# Shaping a nanobody against Protein 4.1

One leucine on Protein 4.1 meets three separate parts of our starting nanobody: the CDR1 loop, the CDR3 loop and the framework that supports them. It sits in a helical stretch of the target, in a site that mixes greasy side chains, acidic groups and exposed backbone. Every structure and outcome here comes from computer prediction, and none has been measured.

The target sequence: MFLSGGPWDFTFNVKFYPPDPAQLTEDITRYYLCLQLRQDILTGRLPCSFATLALLGSYTVQSELGDYDPDLHGPDYITEFKLAPNQTKELEEKVVELHKTYRSMTPAQADLEFLENAKKLSMYGVDLHQAKDLEGVDITLGVCSSGLLVYKDKLRINRFPWPKVLKISYKRSSFFIKIRPGEVRSSCL

The starting nanobody: EVQLVESGGGLVRAGGSLRLSCAASLRSPDLEIILMGWFRQDPGKEREFVAAISRSGGFISYPDSVKGRFTISKDNARNAVYLQMNNLKPEDTAVYYCAVKVYIYTLELQKVYWGQGTQVTVSS

A model of the two together, with the target as the first chain:
Amino acid sequence: MFLSGGPWDFTFNVKFYPPDPAQLTEDITRYYLCLQLRQDILTGRLPCSFATLALLGSYTVQSELGDYDPDLHGPDYITEFKLAPNQTKELEEKVVELHKTYRSMTPAQADLEFLENAKKLSMYGVDLHQAKDLEGVDITLGVCSSGLLVYKDKLRINRFPWPKVLKISYKRSSFFIKIRPGEVRSSCL
Amino acid sequence: EVQLVESGGGLVRAGGSLRLSCAASLRSPDLEIILMGWFRQDPGKEREFVAAISRSGGFISYPDSVKGRFTISKDNARNAVYLQMNNLKPEDTAVYYCAVKVYIYTLELQKVYWGQGTQVTVSS
């Protein structure tokens, strides 16, 4: 919920996570989605294995620089990229190794490859929000296209498909969720 | 194809500053600028890398010889790249070249275009 005309301003950041980025009609839209996901990776909102970080990083550098050409972008170019929250030399070396294998991959192709791999990540398209349950215990809510995810201490404790969400009520920057009774069985994921 | 127009070179005393500019003109919508940069060359030597800036502007790279003294920037609306050169030294004397890497969609290849160069002379 947002409020207007008072001494208080609330801002909702709407994030866009299409389930199939290849079906977007514009290359520029895929490019901006890549920029959003690069930030999600850097902030830790989109956890990735080492192999996935290296692969996504290689598409990032291909999109930004074109084919590997150290005479044009500098021999130590990789250290100037922010590719991961804990960027190691091992990661950088793997990214360069992969970058060297690409031949005339366009920026648009690199963005698409990035998205085709990123969309498979478990946290892709999950918008995280800090919240509290009715007893005041800290939880994290994940909002995605299929429903609402609830986490406690990084562990997903519940999943509610949207049809089972009966009501969402807003007050200030907080919201309250009413769920259909007796329908929670997370082991059926 | 791409045409590059360089400006801003000249003669300056050691410790001085110059700002180089390079504007790229794209003749066709099937061209996309990927990477822009500056290089310099002494007579009889190979071109030396000076600075590069990426597609998003988020990647910027310099060799140690100019780091902290030179700053590359760009203006995407004008397809222009700039090099601010501060605290110039006699060893910075060279012909400075703008370079632009472009993807050509109809040919499915990348090509580097070079400017004609602008002389920078730093006197003692």
């Amino acid at each position: 919920m947002f409020l207007s005309g008072g001494p208080w301003d609330f801002t909702f950041n709407v994030k866009f996570y299409p389930p199939d980025p290849a079906q977007l009609t514009e290359d520029i839209t895929r490019y901006y989605l890549c920029l959003q996901l690069r930030q999600d990776i850097l902030t830790g909102r989109l956890p990735c294995s080492f192999a996935t970080l290296a692969l996504l990083g290689s598409y990032t550098v291909q999109s930004e620089l074109g084919d590997y050409d150290p005479d044009l972008h500098g021999p130590d170019y990789i250290t100037e990229f922010k590719l991961a929250p804990n960027q190691t030399k091992e990661l950088e070396e793997k990214v360069v190794e992969l970058h060297k294998t690409y031949r005339s991959m366009t920026p648009a192709q690199a963005d698409l490859e990035f998205l085709e791999n990123a969309k498979k990540l478990s946290m892709y398209g999950v918008d995280l929000h800090q919240a509290k349950d009715l007893e005041g215990v800290d939880i994290t809510l994940g909002v995605c296209s299929s429903g609402l995810l609830v986490y406690k201490d990084k562990l997903r404790i519940n999943r509610f498909p949207w049809p089972k969400v009966l009501k969402i009520s807003y007050k200030r920057s907080s919201f309250f969720i009413k769920i259909r009774p007796g329908e929670v069985r997370s082991s059926c994921l | 194809e791409v045409q590059l127009v360089e400006s801003g070179g000249g003669l300056v005393r050691a410790g001085g500053s110059l700002r180089l500019s390079c504007a790229a003109s794209l003749r066709s919508p099937d061209l996309e600028i990927i990477l822009m940069g500056w290089f310099r060359q002494d007579p009889g030597k190979e071109r030396e890398f000076v600075a590069a800036i990426s597609r998003s502007g988020g990647f910027i790279s310099y060799p140690d010889s100019v780091k902290g003294r030179f700053t590359i920037s760009k203006d995407n609306a004008r397809n222009a790249v700039y090099l601010q050169m501060n605290n110039l030294k006699p060893e910075d004397t060279a012909v400075y070249y703008c370079a632009v890497k472009v993807y050509i969609y109809t040919l499915e290849l990348q090509k580097v275009y070079w400017g004609q160069g602008t002389q920078v002379t730093v006197s003692s």

Residues are numbered sequentially along each chain, without an antibody numbering scheme. Each design makes one or two swaps in the template, the best nanobody so far.

## Around the target's L72

What does L35→E + Y105→K do? In the nanobody, L35 of CDR1 rests on that target leucine, L72, while Y105 of CDR3 lies against the target's T106. Predicted affinity decreases. E35 leaves L72 to touch L65 and hydrogen bond with H73, and K105 finds no steady partner. Trading two packing side chains for charged ones probably costs nonpolar contact, though either swap could be responsible.

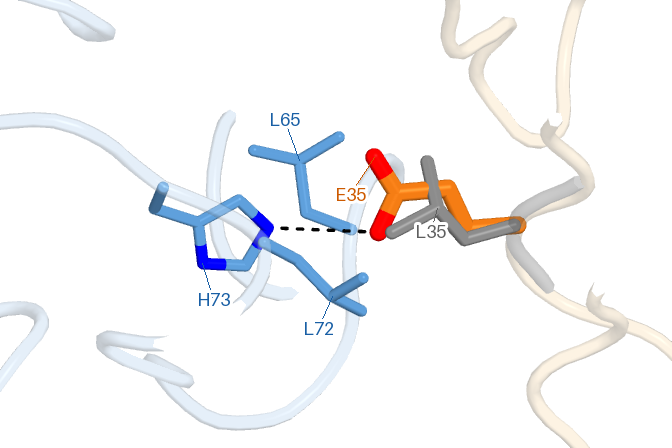
L35→E beside L65, L72 and H73, with the old side chain in gray, the new one in orange and target residues in blue. The close-ups each come from a single predicted structure, whose polar contacts are dashed; only those that persist from model to model count as bonds in the text.

How about P29→S + V112→T? P29 in CDR1 has no lasting hold on the target, and V112 in CDR3 leans on its L72. Predicted affinity stays about level. S29 is likewise unengaged, while T112 keeps the L72 contact and the nanobody's W114 joins it. Threonine is shaped much like valine, which may be all this spot asks.

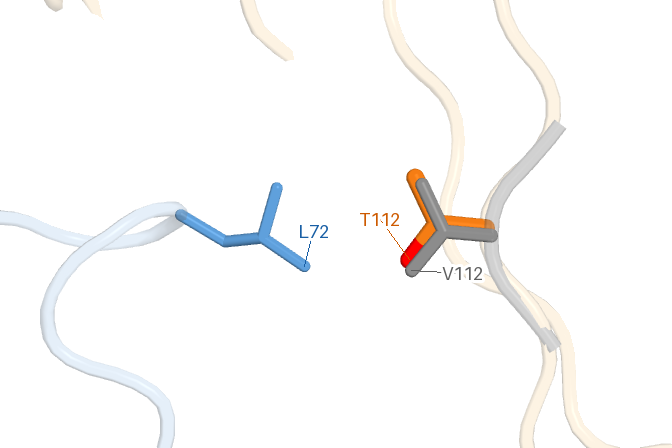
V112→T next to the target's L72.

## The patch around P107

What happens with R55→E + L109→F? R55 in CDR2 touches the target's Y31, E64 and P107, hydrogen bonds to S63 and the E64 backbone, and forms a salt bridge with D111. L109 in CDR3 only grazes the target's S104. There is little change in predicted affinity. E55 loses all of arginine's steady contacts, and F109 still just brushes S104. The contacts do not explain why so large a loss goes unpunished.

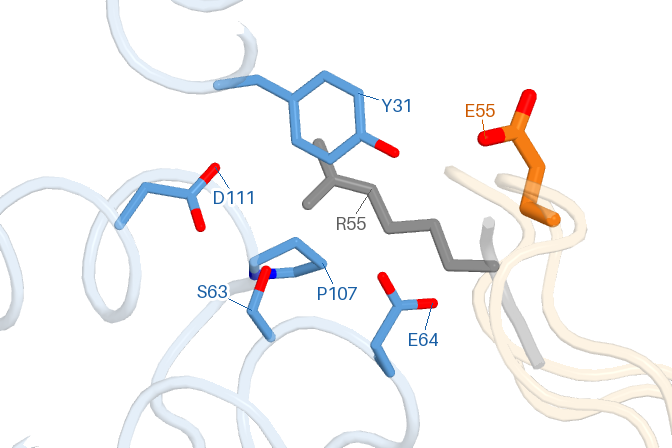
R55→E with the target's Y31, S63, E64, P107 and D111.

And Y103→I? This CDR3 tyrosine covers the target's S104, T106 and P107 and hydrogen bonds to the S104 backbone. Predicted affinity increases, and this design becomes the template. I103 gives up S104 but holds T106 and P107. Elsewhere, the nanobody's Q110 gains a hydrogen bond to the backbone of the target's M105, and its L35 and S61 reach L65 and E80. A compact nonpolar side chain may let the surrounding loops settle more closely.

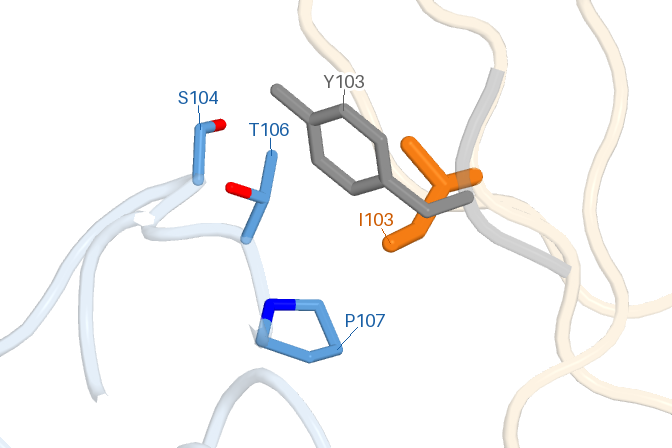
Y103→I against the target's S104, T106 and P107.

## From H73 to the D67 loop

Where does L35→I + I60→R lead? The nanobody's L35 now touches the target's L65, L72 and H73, while I60 in CDR2 skims E80. The result is a decrease in predicted affinity. I35 keeps all three partners, and R60 forms no salt bridge with E80. The nanobody also loses its S61 contact with E80 and its E108 hydrogen bond to S104. A small shift in fit may be the cause, but it cannot be pinned on either swap.

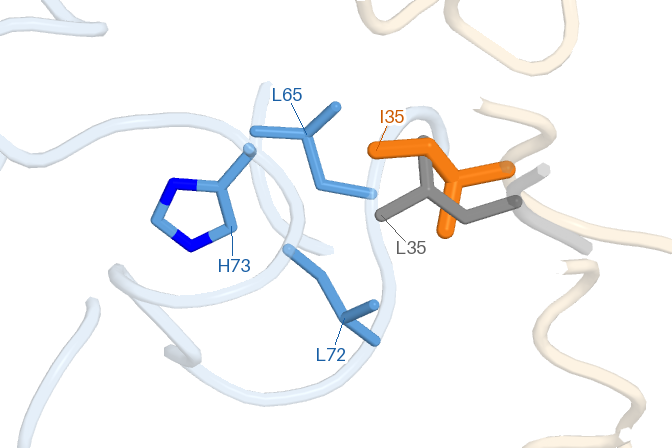
L35→I among the target's L65, L72 and H73.

What comes of Q110→H? This CDR3 glutamine lies along the target's G66 and D67, hydrogen bonding to the D67 side chain and to the backbones of D67 and M105. Predicted affinity decreases. H110 keeps the side-chain bond and adds contact with S104, but both backbone bonds disappear. The ring probably cannot place its polar atoms where glutamine's flexible amide does.

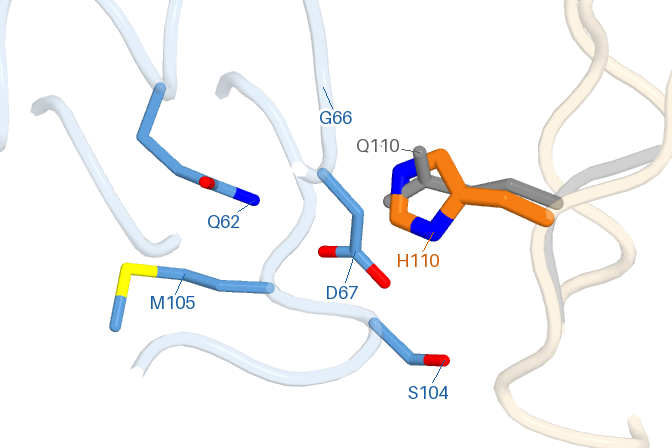
Q110→H near the target's G66, D67, S104 and M105.

## Beside Y31 and E64

How does S56→F fare? The small CDR2 serine hydrogen bonds to the target's E64. This time predicted affinity increases, so F56 joins I103 in the template. The ring gives up that bond and settles against the target's I28 and Y31, while the backbone of the nanobody's G58 gains a hydrogen bond to Y31. Covering this nonpolar surface seems to be worth more than the serine's bond.

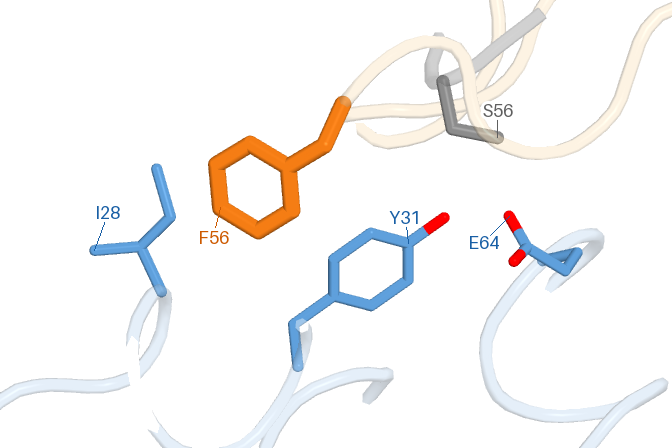
S56→F with the target's I28, Y31 and E64.

What about I103→V + V112→T? In the current template, these CDR3 residues sit on the target's T106 and L72, respectively. Predicted affinity hardly moves, and the template stays. V103 and T112 each keep the same partner, suggesting that a small branched side chain is enough at both positions.

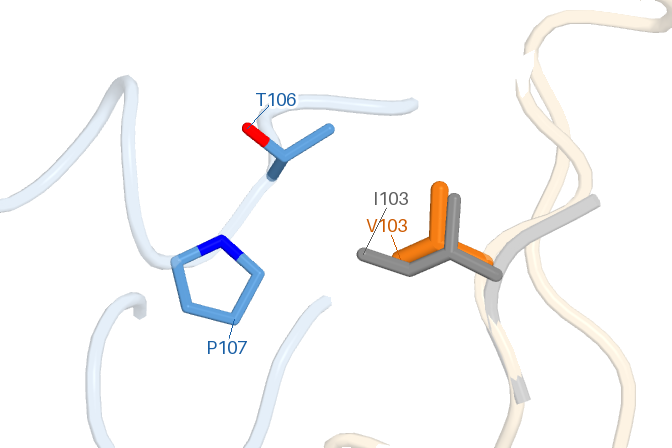
I103→V beside the target's T106 and P107.

What follows from S54→E? This CDR2 serine nestles against the target's E64 and hydrogen bonds to it. Predicted affinity decreases sharply. The prediction yields no trustworthy binding pose, so there are no new contacts to read. Most likely, a longer, negatively charged side chain both crowds and repels E64.

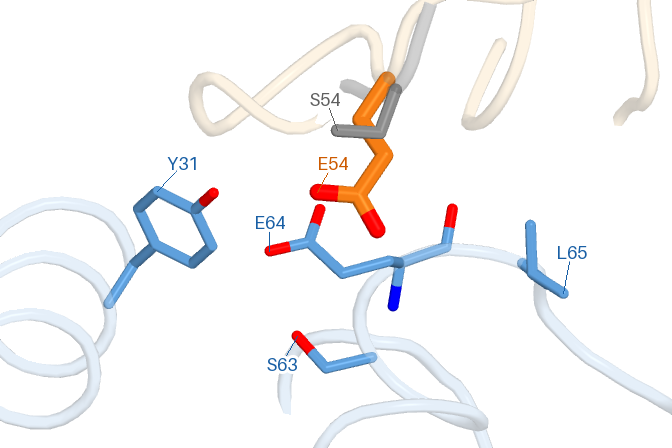
S54→E laid onto the template's pose, near the target's Y31, S63, E64 and L65.

## Between D67 and M105

What does Q110→Y change? The nanobody's glutamine still links the target's D67, through both side chain and backbone, to the backbone of M105. Predicted affinity is essentially unchanged. Y110 drops the D67 hydrogen bonds but lies against G66 and D67 and keeps the bond to M105. Histidine lost that bond, so reaching the M105 backbone may be what separates the two rings.

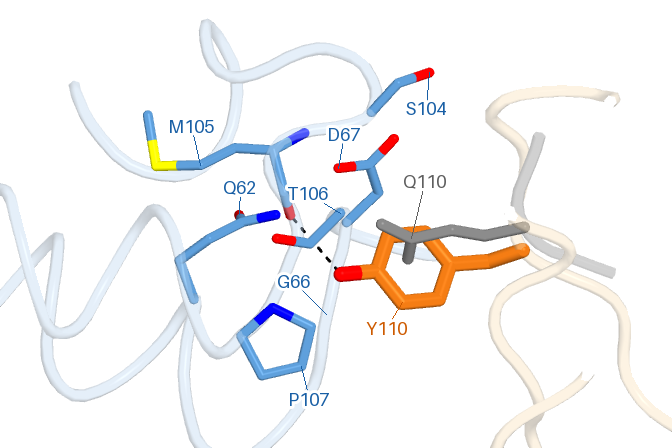
Y110 replacing Q110 among the target's G66, D67, S104 and M105.

## The two ends of CDR2's contact

What is the effect of F56→K + S61→N? The nanobody's F56 rests on the target's I28 and Y31, and its S61 hydrogen bonds to E80. Predicted affinity increases, and both swaps enter the template. K56 touches Y31 and E64, hydrogen bonds to S63 and forms a salt bridge with D111, much as R55 did at the start. N61 lies against E80 and hydrogen bonds to the backbones of H73 and P75, while the nanobody's framework residue F49 gains contact with L72, G74 and P75. Lysine plausibly suits a patch that is both aromatic and acidic, and asparagine suits exposed backbone, but their shares of the gain cannot be separated.

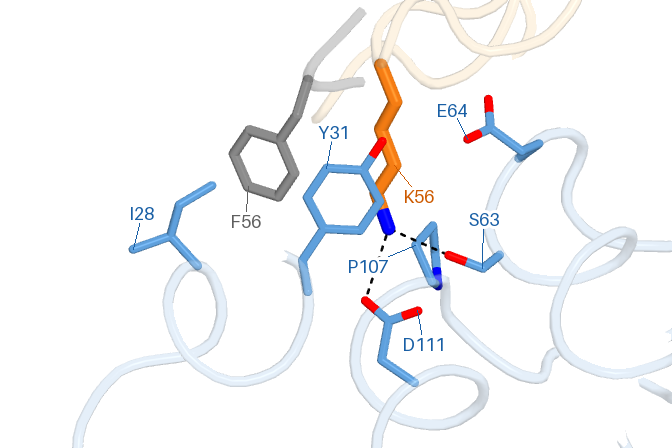
F56→K with the target's I28, Y31, S63, E64 and D111.

Next, what does N61→I do? The nanobody's asparagine holds the backbones of the target's H73 and P75 and touches E80. Here predicted affinity decreases. I61 contacts Y77 and E80, but its side chain cannot hydrogen bond, and the nanobody's F49 slips off P75. The polar links to this stretch of backbone appear to matter more than extra nonpolar contact.

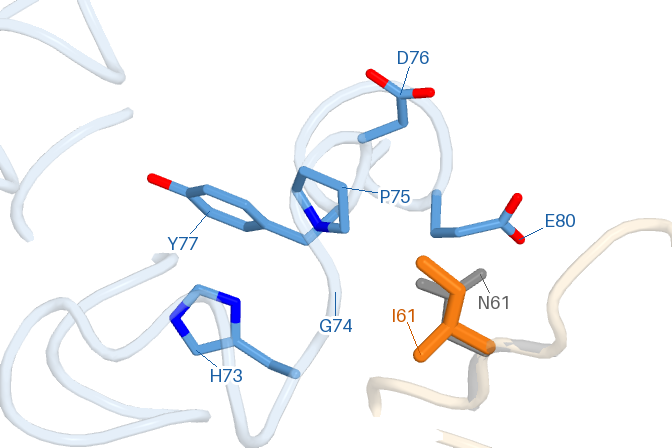
N61→I near the target's H73, P75, Y77 and E80.

## Along CDR3

How does Y105→H turn out? The nanobody's tyrosine lies against the target's T106. Predicted affinity holds about steady. H105 only grazes T106, which suggests that this contact contributes little. It also hints that L35→E drove the decrease in the first design, although histidine is an imperfect stand-in for lysine.

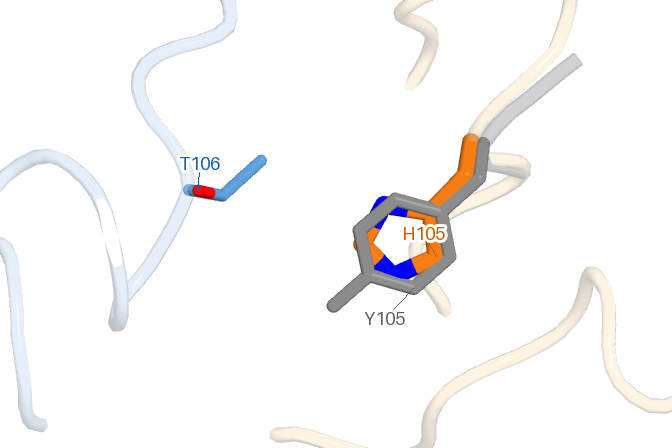
Y105→H beside the target's T106.

And Q110→R? The nanobody's glutamine touches the target's G66 and D67 and keeps its hydrogen bonds to D67 and M105. A decrease in predicted affinity follows. R110 forms a salt bridge with D67 but loses both backbone bonds, and the nanobody's E108 lets go of S104. As with histidine, the M105 link is gone, and a complementary charge apparently does not make up for it.

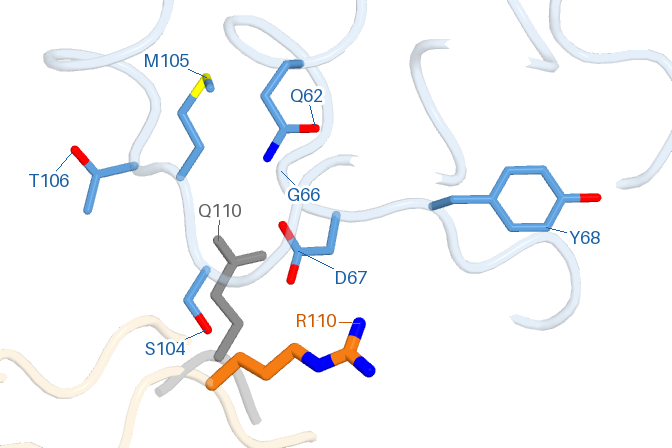
Q110→R near the target's G66, D67 and M105.

What happens with L109→G + V112→T? The nanobody's L109 is at the very edge of the target's S104, and its V112 sits on L72. No real change appears in predicted affinity. G109 remains barely in reach of S104, and T112 stays on L72. With both phenylalanine and glycine tolerated in paired swaps, the side chain at 109 seems to do little.

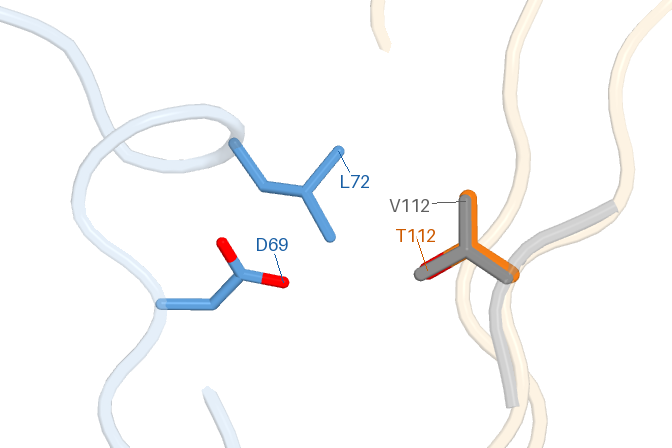
V112→T, made here alongside L109→G, with the target's D69 and L72.

What does V112→T do alone? The nanobody's valine again starts against the target's L72. Predicted affinity remains about the same, so valine stays. T112 preserves the contact, and although the nanobody's K56 loses touch with the target's E64, that has no evident cost. Shape seems to count for more than a slight change in polarity here.

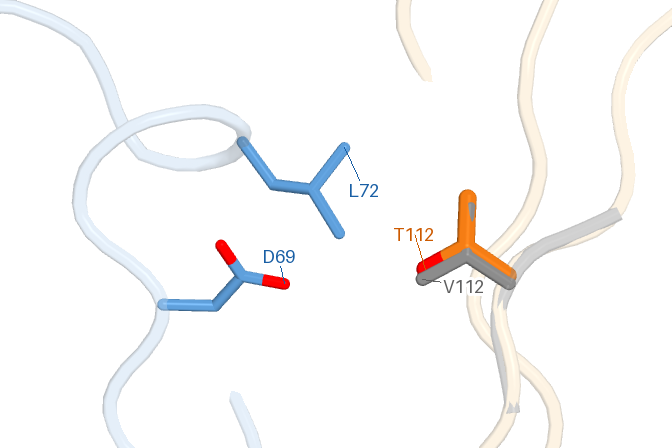
V112→T on its own, next to the target's D69 and L72.

## What this target wants

The best design carries Y103→I + S56→K + S61→N, with position 56 having passed through phenylalanine. Its predicted affinity increases greatly over the start, and its interface is modelled with confidence.

The final nanobody: EVQLVESGGGLVRAGGSLRLSCAASLRSPDLEIILMGWFRQDPGKEREFVAAISRKGGFINYPDSVKGRFTISKDNARNAVYLQMNNLKPEDTAVYYCAVKVIIYTLELQKVYWGQGTQVTVSS

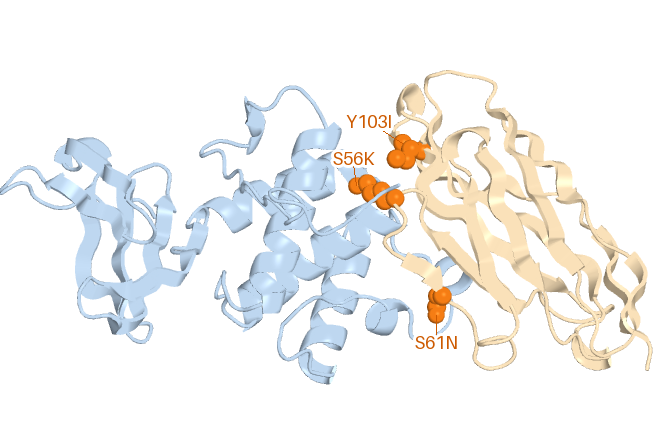
The whole final complex, with the target in pale blue, the nanobody in pale orange and the changed side chains as orange spheres.

The predictions favor a largely nonpolar cradle for the target's L72, built from the nanobody's L35, F39, F49 and V112, with threonine tolerated at 112. Both designs that replace L35 fare worse, though each includes a second swap. Over the target's T106 and P107, position 103 does better with a compact branched side chain than with tyrosine. The nanobody's F59, spread across L65, H73, Y77, E80 and F81, and its K101, bonded to the L65 and D67 backbones, also carry the modelled interface but were never varied.

In CDR2, the predictions favor a small serine at 54 beside the target's E64 and a side chain at 56 long enough to reach Y31, with lysine also pairing with D111. Exposed target backbone calls for well-placed hydrogen bonds: asparagine at 61 for H73 and P75, and glutamine or tyrosine at 110 for M105. Positions 29, 55, 105 and 109 look more forgiving. The swaps to avoid are isoleucine at 61, histidine or arginine at 110 and, above all, glutamate at 54.